The target was an OB-fold nucleic acid binding protein from an unclassified Sphingobacterium.

Target sequence: MELIGFCVSGTLFDLARSDFRGDVQSRELLDHVGRTVRMVGDFVAEKFVKTKRGELMKFGTFFDIEGKFFDTVHFPPSLAQYPLRGAGIYLIEEKVVQGFGCPSLEVIRCAKMPLKPDPRSI

Starting nanobody, numbered sequentially: QVQLQESGGGLVQAGGSLRLSCTYSGQYIVDLDMGWFRQAPGKERETVATIDSDGSSTQYADAVKGRFTISRDNAKDTVYLEMNSLKPEDTAVYYCASIFNLPLGPRKYNWGQGTQVTVSS

The predicted pose of the binder on its target:
Amino acid sequence: MELIGFCVSGTLFDLARSDFRGDVQSRELLDHVGRTVRMVGDFVAEKFVKTKRGELMKFGTFFDIEGKFFDTVHFPPSLAQYPLRGAGIYLIEEKVVQGFGCPSLEVIRCAKMPLKPDPRSI
Amino acid sequence: QVQLQESGGGLVQAGGSLRLSCTYSGQYIVDLDMGWFRQAPGKERETVATIDSDGSSTQYADAVKGRFTISRDNAKDTVYLEMNSLKPEDTAVYYCASIFNLPLGPRKYNWGQGTQVTVSS
Repeated sequence: MELIGFCVSGTLFDLARSDFRGDVQSRELLDHVGRTVRMVGDFVAEKFVKTKRGELMKFGTFFDIEGKFFDTVHFPPSLAQYPLRGAGIYLIEEKVVQGFGCPSLEVIRCAKMPLKPDPRSI
Repeated sequence: QVQLQESGGGLVQAGGSLRLSCTYSGQYIVDLDMGWFRQAPGKERETVATIDSDGSSTQYADAVKGRFTISRDNAKDTVYLEMNSLKPEDTAVYYCASIFNLPLGPRKYNWGQGTQVTVSS
């Protein structure tokens, strides 16, 4: 906070056209195992793998609005239809699943949220 | 997601041997790094042995070196733990896990349900 009588701060979340920030946040995930939820996250990283059949999969890492990481699994059909396309704020519909001791987020659909125009561009 | 199923546990006398198996299955199978872990009653789960995705690198807890061998057969989607010279202190529930290292996040584990190993005197 700090500049010229006004605060110039923000995250990419501040540029999202929609105010929606998810049904749940990362801190709540263990309470939602077995449910389908929508989350909103700032894309951080991905890891690409191939299945034994040679199909493409990805794991994604995102920040939520509270600044906590959450991780996603993008199986081949979902990844083919709803690819990760680099930096941006994503709306992610996903099933919360749990193995013994570790939740995982299996992506059904995802897309970048539209962003507001930069006020300094035409 | 991949499901893990352990088998091969049981009751054995000290000095005996067991072979544990862990088969992974699912719609979208990836050969990941894998490990065997164990948990005795009232104790925290501890690493026993790990093996990388192609089987070229293994690591063992000091307590089991020279007695236990981890291996894998990726054609059968199976990881093994051969346990020899078993001691009563090896008594525990043994868990198989897949191990996933994220670039910026903590290591993640996907656990099986476990198999009991009991070593009697």

All complexes were modeled, and all binding outcomes were predicted from them rather than measured.

## Step 1: Y28E/I29Q

Y28E/I29Q was predicted to bind far more loosely than the incumbent, initially the starting design. In binder CDR1, Y28 had rested against target T51, E55, F75, P76 and P77, while I29 packed against target K52 and shared a backbone hydrogen bond with it. The variant could not be placed reliably. Flexible polar side chains may have been poor replacements for the ring and aliphatic group.

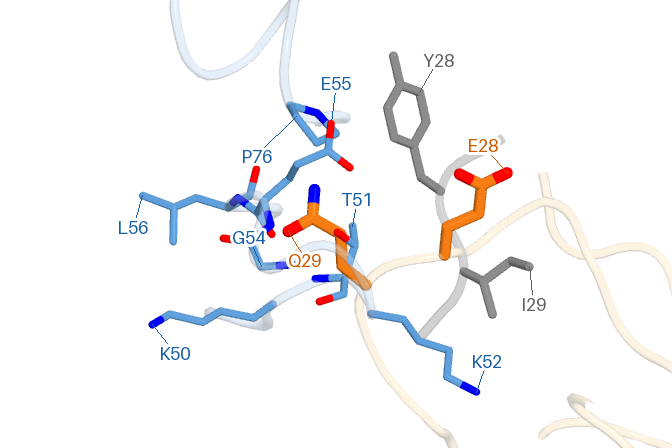
Y28E/I29Q on the earlier pose near target T51, K52 and P76, with old side chains gray, new ones orange and target residues blue. Dashes in these pictures mark polar contacts in a single prediction; the description keeps to bonds found in a majority of the models.

## Step 2: Y28F/L102D/P103A

Compared with the incumbent, Y28F/L102D/P103A produced far looser predicted binding and no dependable pose. Position 28 kept its ring, and the CDR3 residues L102 and P103 had only grazed the target. However, D102 introduced a charge where leucine had approached target D71, so repulsion may have contributed.

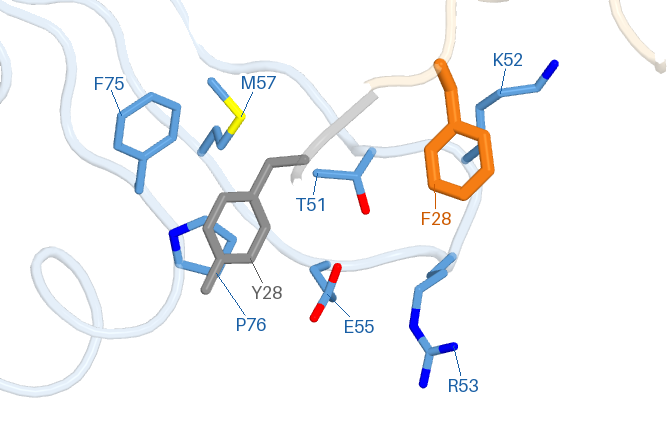
Y28F on the earlier pose near target T51, E55, F75 and P76.

## Step 3: Y28V/V30L/D31Y

According to the prediction, Y28V/V30L/D31Y made the binder far worse at holding the target. These CDR1 mutations removed the Y28 ring, enlarged the valine lying against target V49 and T51, and eliminated the charge that paired D31 with target K52. No convincing arrangement emerged to distinguish their effects.

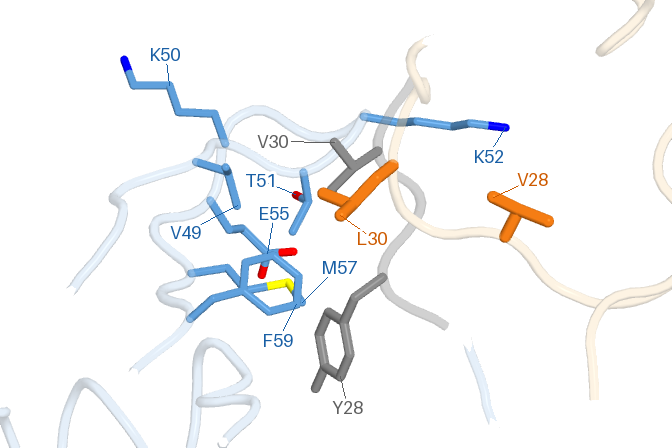
V30L and Y28V near target V49, T51 and K52.

## Step 4: F100H/P106G/K108Y

The predicted affinity conferred by F100H/P106G/K108Y exceeded that of the incumbent, and this CDR3 variant was carried forward. Binder K108 had formed a salt bridge with target D71. In a shifted pose, Y108 instead lay against target V73, S104 and E106 and hydrogen-bonded to E106. Tyrosine plausibly suited this mixed surface by supplying both a ring and a hydroxyl.

Binder H100 retained the phenylalanine's contact with target F59 but not K47, and G106 brushed target D71 where proline had made no stable contact. Binder D31 lost its salt bridge to target K52. No mutation could be credited individually.

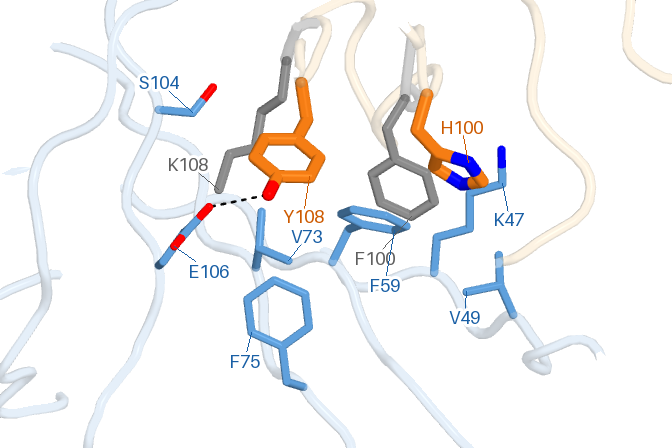
K108Y and F100H near target F59, V73, S104 and E106, with the old binder laid onto the new pose.

## Step 5: Y28V/I29F/Y109K

Y28V/I29F/Y109K probably bound far more loosely than the incumbent, as modeling found no reliable pose. It shrank binder Y28, enlarged I29 beside target K52, and replaced CDR3 Y109, which had covered target G99 and F100. Removing aromatic packing from both loops may have outweighed anything the new phenylalanine offered.

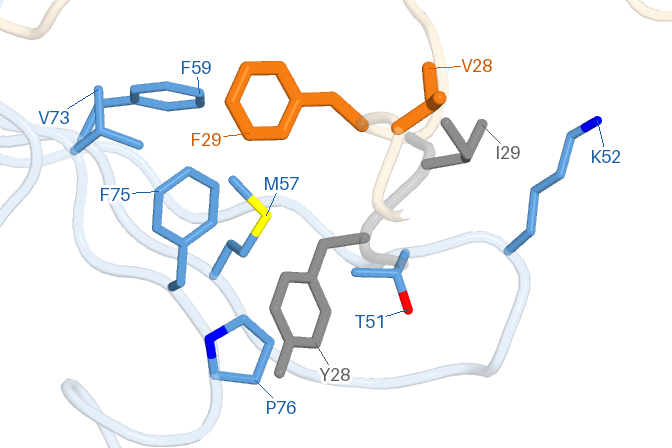
Y28V/I29F on the earlier pose near target T51, K52, M57 and F75.

## Step 6: N101Q/P103T/Y108F

Relative to the incumbent, N101Q/P103T/Y108F gave looser predicted binding. Binder Q101 lost the backbone hydrogen bond that N101 had made with target K47. T103 only skimmed target A45 and E46, whereas proline had packed against those residues, K47 and F59. The pose shifted, and binder F108, lacking the hydroxyl to bond with target E106, settled against F59, D71 and C102. Any of these changes could have contributed.

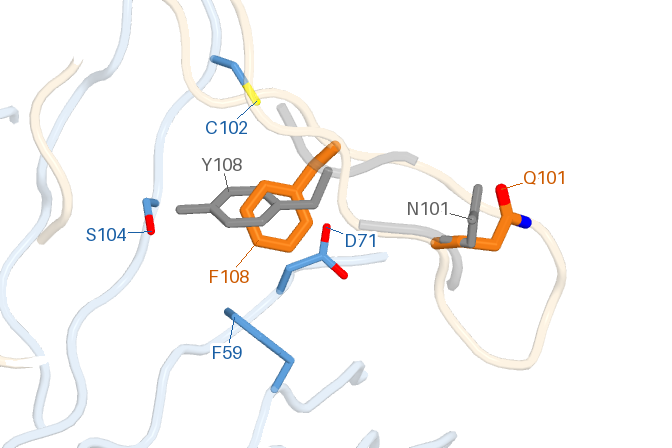
Y108F and N101Q with target F59, D71, C102 and S104, the old binder laid onto the new pose.

## Step 7: Y108E/Y109E

The prediction indicated that Y108E/Y109E left the binder far worse at holding the target. E108 made only glancing contact with target F59 and S104, and E109 lost the packing on target G99 and F100. Carboxylates were probably ill suited to these largely nonpolar surfaces, especially near acidic target E106. Recovery of the salt bridge between binder D31 and target K52 did not compensate.

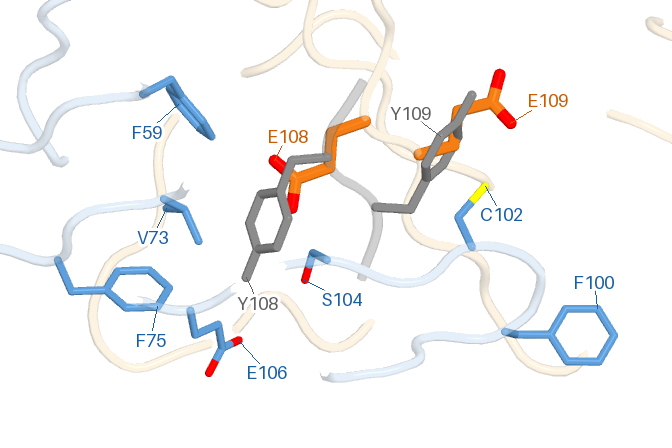
Y108E/Y109E near target V73, F100, S104 and E106.

## Step 8: N101P/Y109K

The computed affinity of N101P/Y109K trailed that of the incumbent. Binder P101 packed against target K47 but lost the backbone hydrogen bond, consistent with proline's constrained backbone and missing amide hydrogen. K109 made no lasting contact, leaving the tyrosine's packing on target G99 and F100 unreplaced.

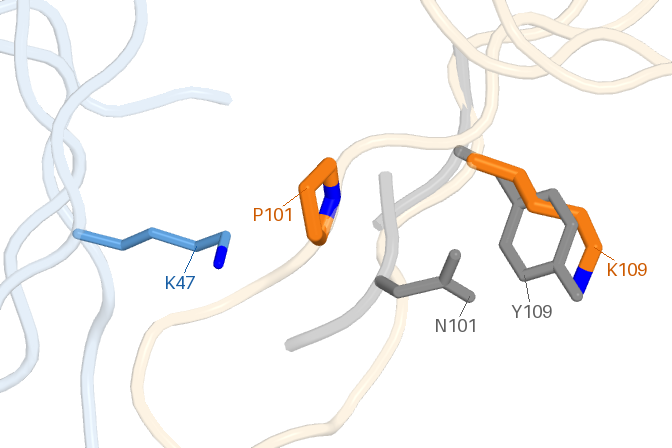
Y109K and N101P with target K47, the old binder laid onto the new pose.

## Step 9: Y28F/L102I/N110Y

Y28F/L102I/N110Y was expected to bind far more loosely than the incumbent. Binder F28 preserved the tyrosine's contacts, and CDR3 Y110 gained packing on target S104. However, I102 retained only target D71, losing the leucine's contact with F59, and binder Y108 lost its hydrogen bond to target E106. This suggested a disturbed CDR3, although the contacts did not fully explain so large a decline.

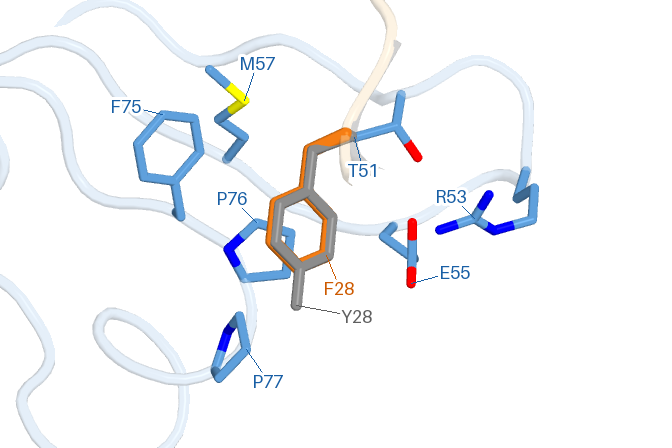
Y28F near target T51, E55, F75, P76 and P77.

## Step 10: L32P/L102F

Compared with the incumbent, L32P/L102F produced tighter predicted binding and replaced it. Binder L102 had packed against target F59 and D71, and the broader phenylalanine extended across the strand residues T72, V73 and S104 as well. CDR1 position 32 made no stable contact before or after, but binder S25 and Y28 gained backbone hydrogen bonds to target K52. Wider CDR3 packing, a reshaped CDR1, or both may have helped.

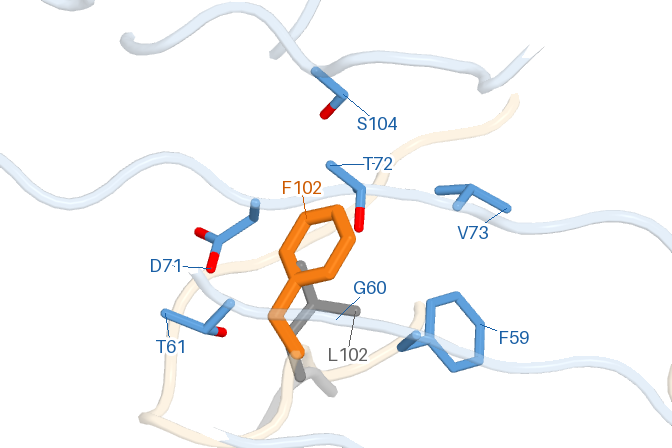
L102F near target F59, D71, T72, V73 and S104.

## Step 11: H100F/N101E/F102G

According to the prediction, H100F/N101E/F102G made the binder worse at holding the target. Binder F100 still contacted target F59, and E101 kept the backbone hydrogen bond to target K47. The clearest change was at G102, which lacked a side chain and gave up the ring's packing, though this did not establish the cause.

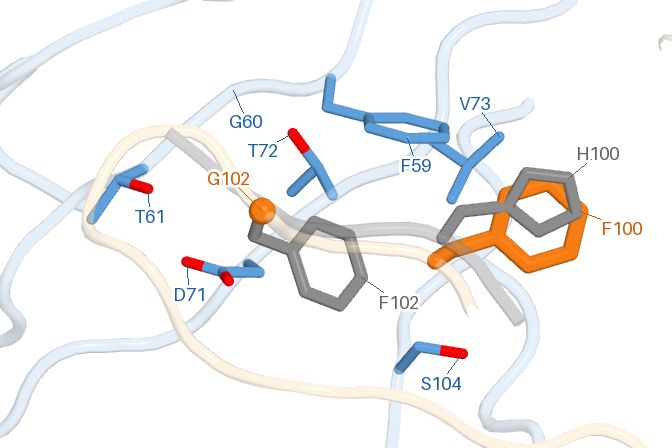
F102G and H100F near target F59, D71, V73 and S104.

## Step 12: G106V/Y108L

The predicted affinity of G106V/Y108L fell far below the incumbent's, and the pose was uncertain. Binder Y108 had packed against target F59, V73 and S104 and hydrogen-bonded to E106, a bond that leucine's side chain could not make. Valine at binder position 106, where glycine had brushed target D71, may also have restricted the loop.

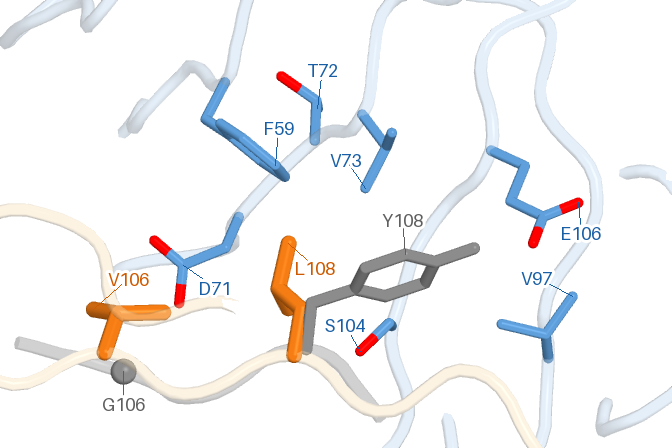
Y108L and G106V on the earlier pose near target D71, V73, S104 and E106.

## Step 13: F102L/Y108V

F102L/Y108V was predicted to bind far more loosely than the incumbent. Binder L102 packed only against target D71, V108 had no persistent contact, and the pose shifted. Both rings had covered target F59, V73 and S104, so removing them together probably left that surface poorly engaged.

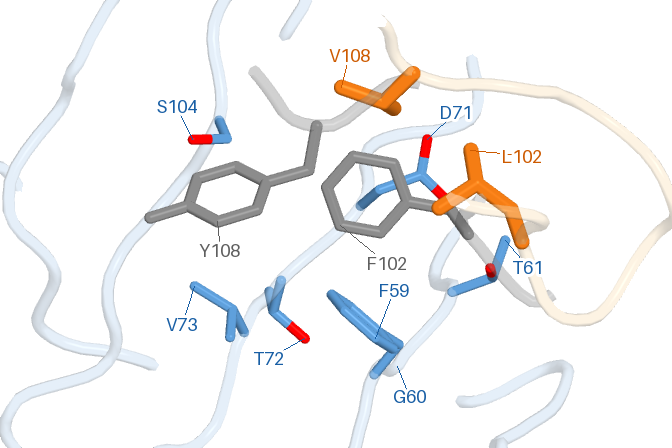
F102L/Y108V near target F59, D71, V73 and S104.

## Step 14: Y28E/L104Y/Y108F

Against the incumbent, Y28E/L104Y/Y108F gave far looser predicted binding, without a credible pose. Binder E28 put a charge where tyrosine had met target T51, M57, F75 and P76. Y104 added bulk where CDR3 leucine had fitted against target T61 and F69, and F108 lacked the hydroxyl for target E106. Their effects could not be separated.

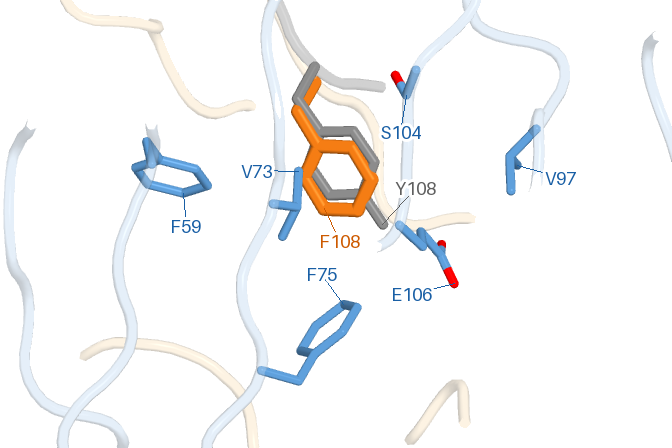
Y108F near target F59, V73, S104 and E106.

## Step 15: D54S/N101E/F102G

The prediction found D54S/N101E/F102G about as good at holding the target as the incumbent, which was retained. CDR2 position 54 remained without stable contact, and binder E101 kept the backbone hydrogen bond to target K47. G102 again lost the ring's packing, perhaps offset by new contacts of binder P103 with target K47 and binder L104 with target A45.

F102 was therefore not indispensable. The contrast with step 11 hinted that histidine suited binder position 100 better than phenylalanine, although D54S also differed and the contacts offered no clear reason.

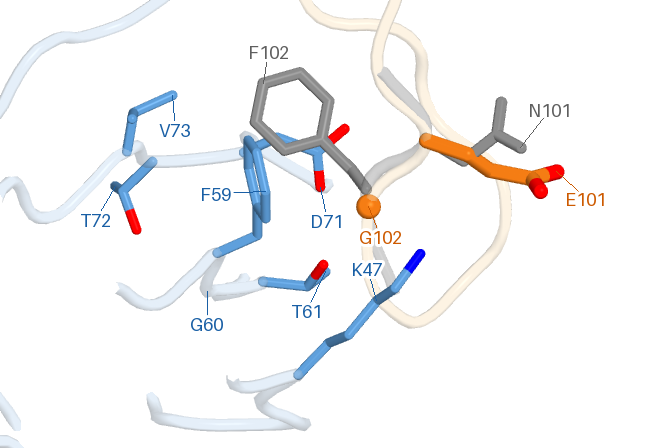
F102G and N101E near target K47, F59, D71 and V73.

## Final design

The best design carried L32P/F100H/L102F/P106G/K108Y, from steps 4 and 10. Its interface was modeled with confidence, and its predicted binding far exceeded the starting design's.

Final sequence: QVQLQESGGGLVQAGGSLRLSCTYSGQYIVDPDMGWFRQAPGKERETVATIDSDGSSTQYADAVKGRFTISRDNAKDTVYLEMNSLKPEDTAVYYCASIHNFPLGGRYYNWGQGTQVTVSS

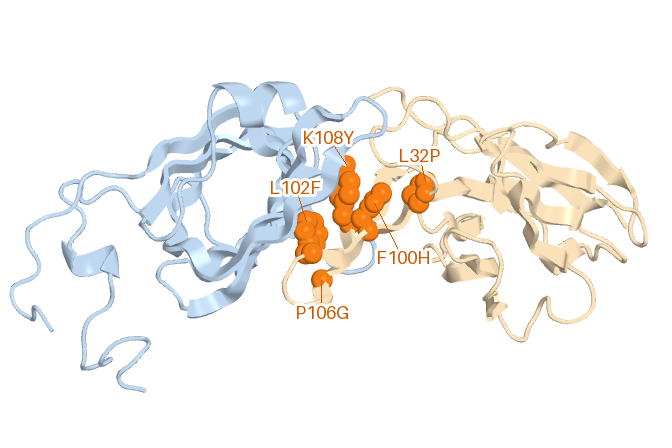
The final complex, with the target pale blue, the binder pale orange and side chains differing from the start as orange spheres.

## What the predictions favored

The predictions favored aromatic coverage of target F59, V73 and S104. Binder Y108 supplied this along with a hydrogen bond to target E106, and every variant replacing it fared worse. Binder F102 broadened the coverage but could be lost in one combination. The best design also placed H100 against target F59, P103 against target A45, E46, F59 and G60, and L104 against target T61 and F69. The backbone hydrogen bond to target K47 persisted with asparagine or glutamate at binder position 101, but not with glutamine or proline.

Outside this core, the predictions favored keeping binder Y28 against target T51, M57, F75 and P76, and binder Y109 against target F100, which framework F37 and W111 also contacted. Target K52 was held through backbone hydrogen bonds and packing, without needing a salt bridge.

Combinations to avoid included those placing charged or aliphatic residues at binder positions 28 and 108, charge at 109, or aspartate at 102. Because mutations were always tested together, these preferences remained inferences.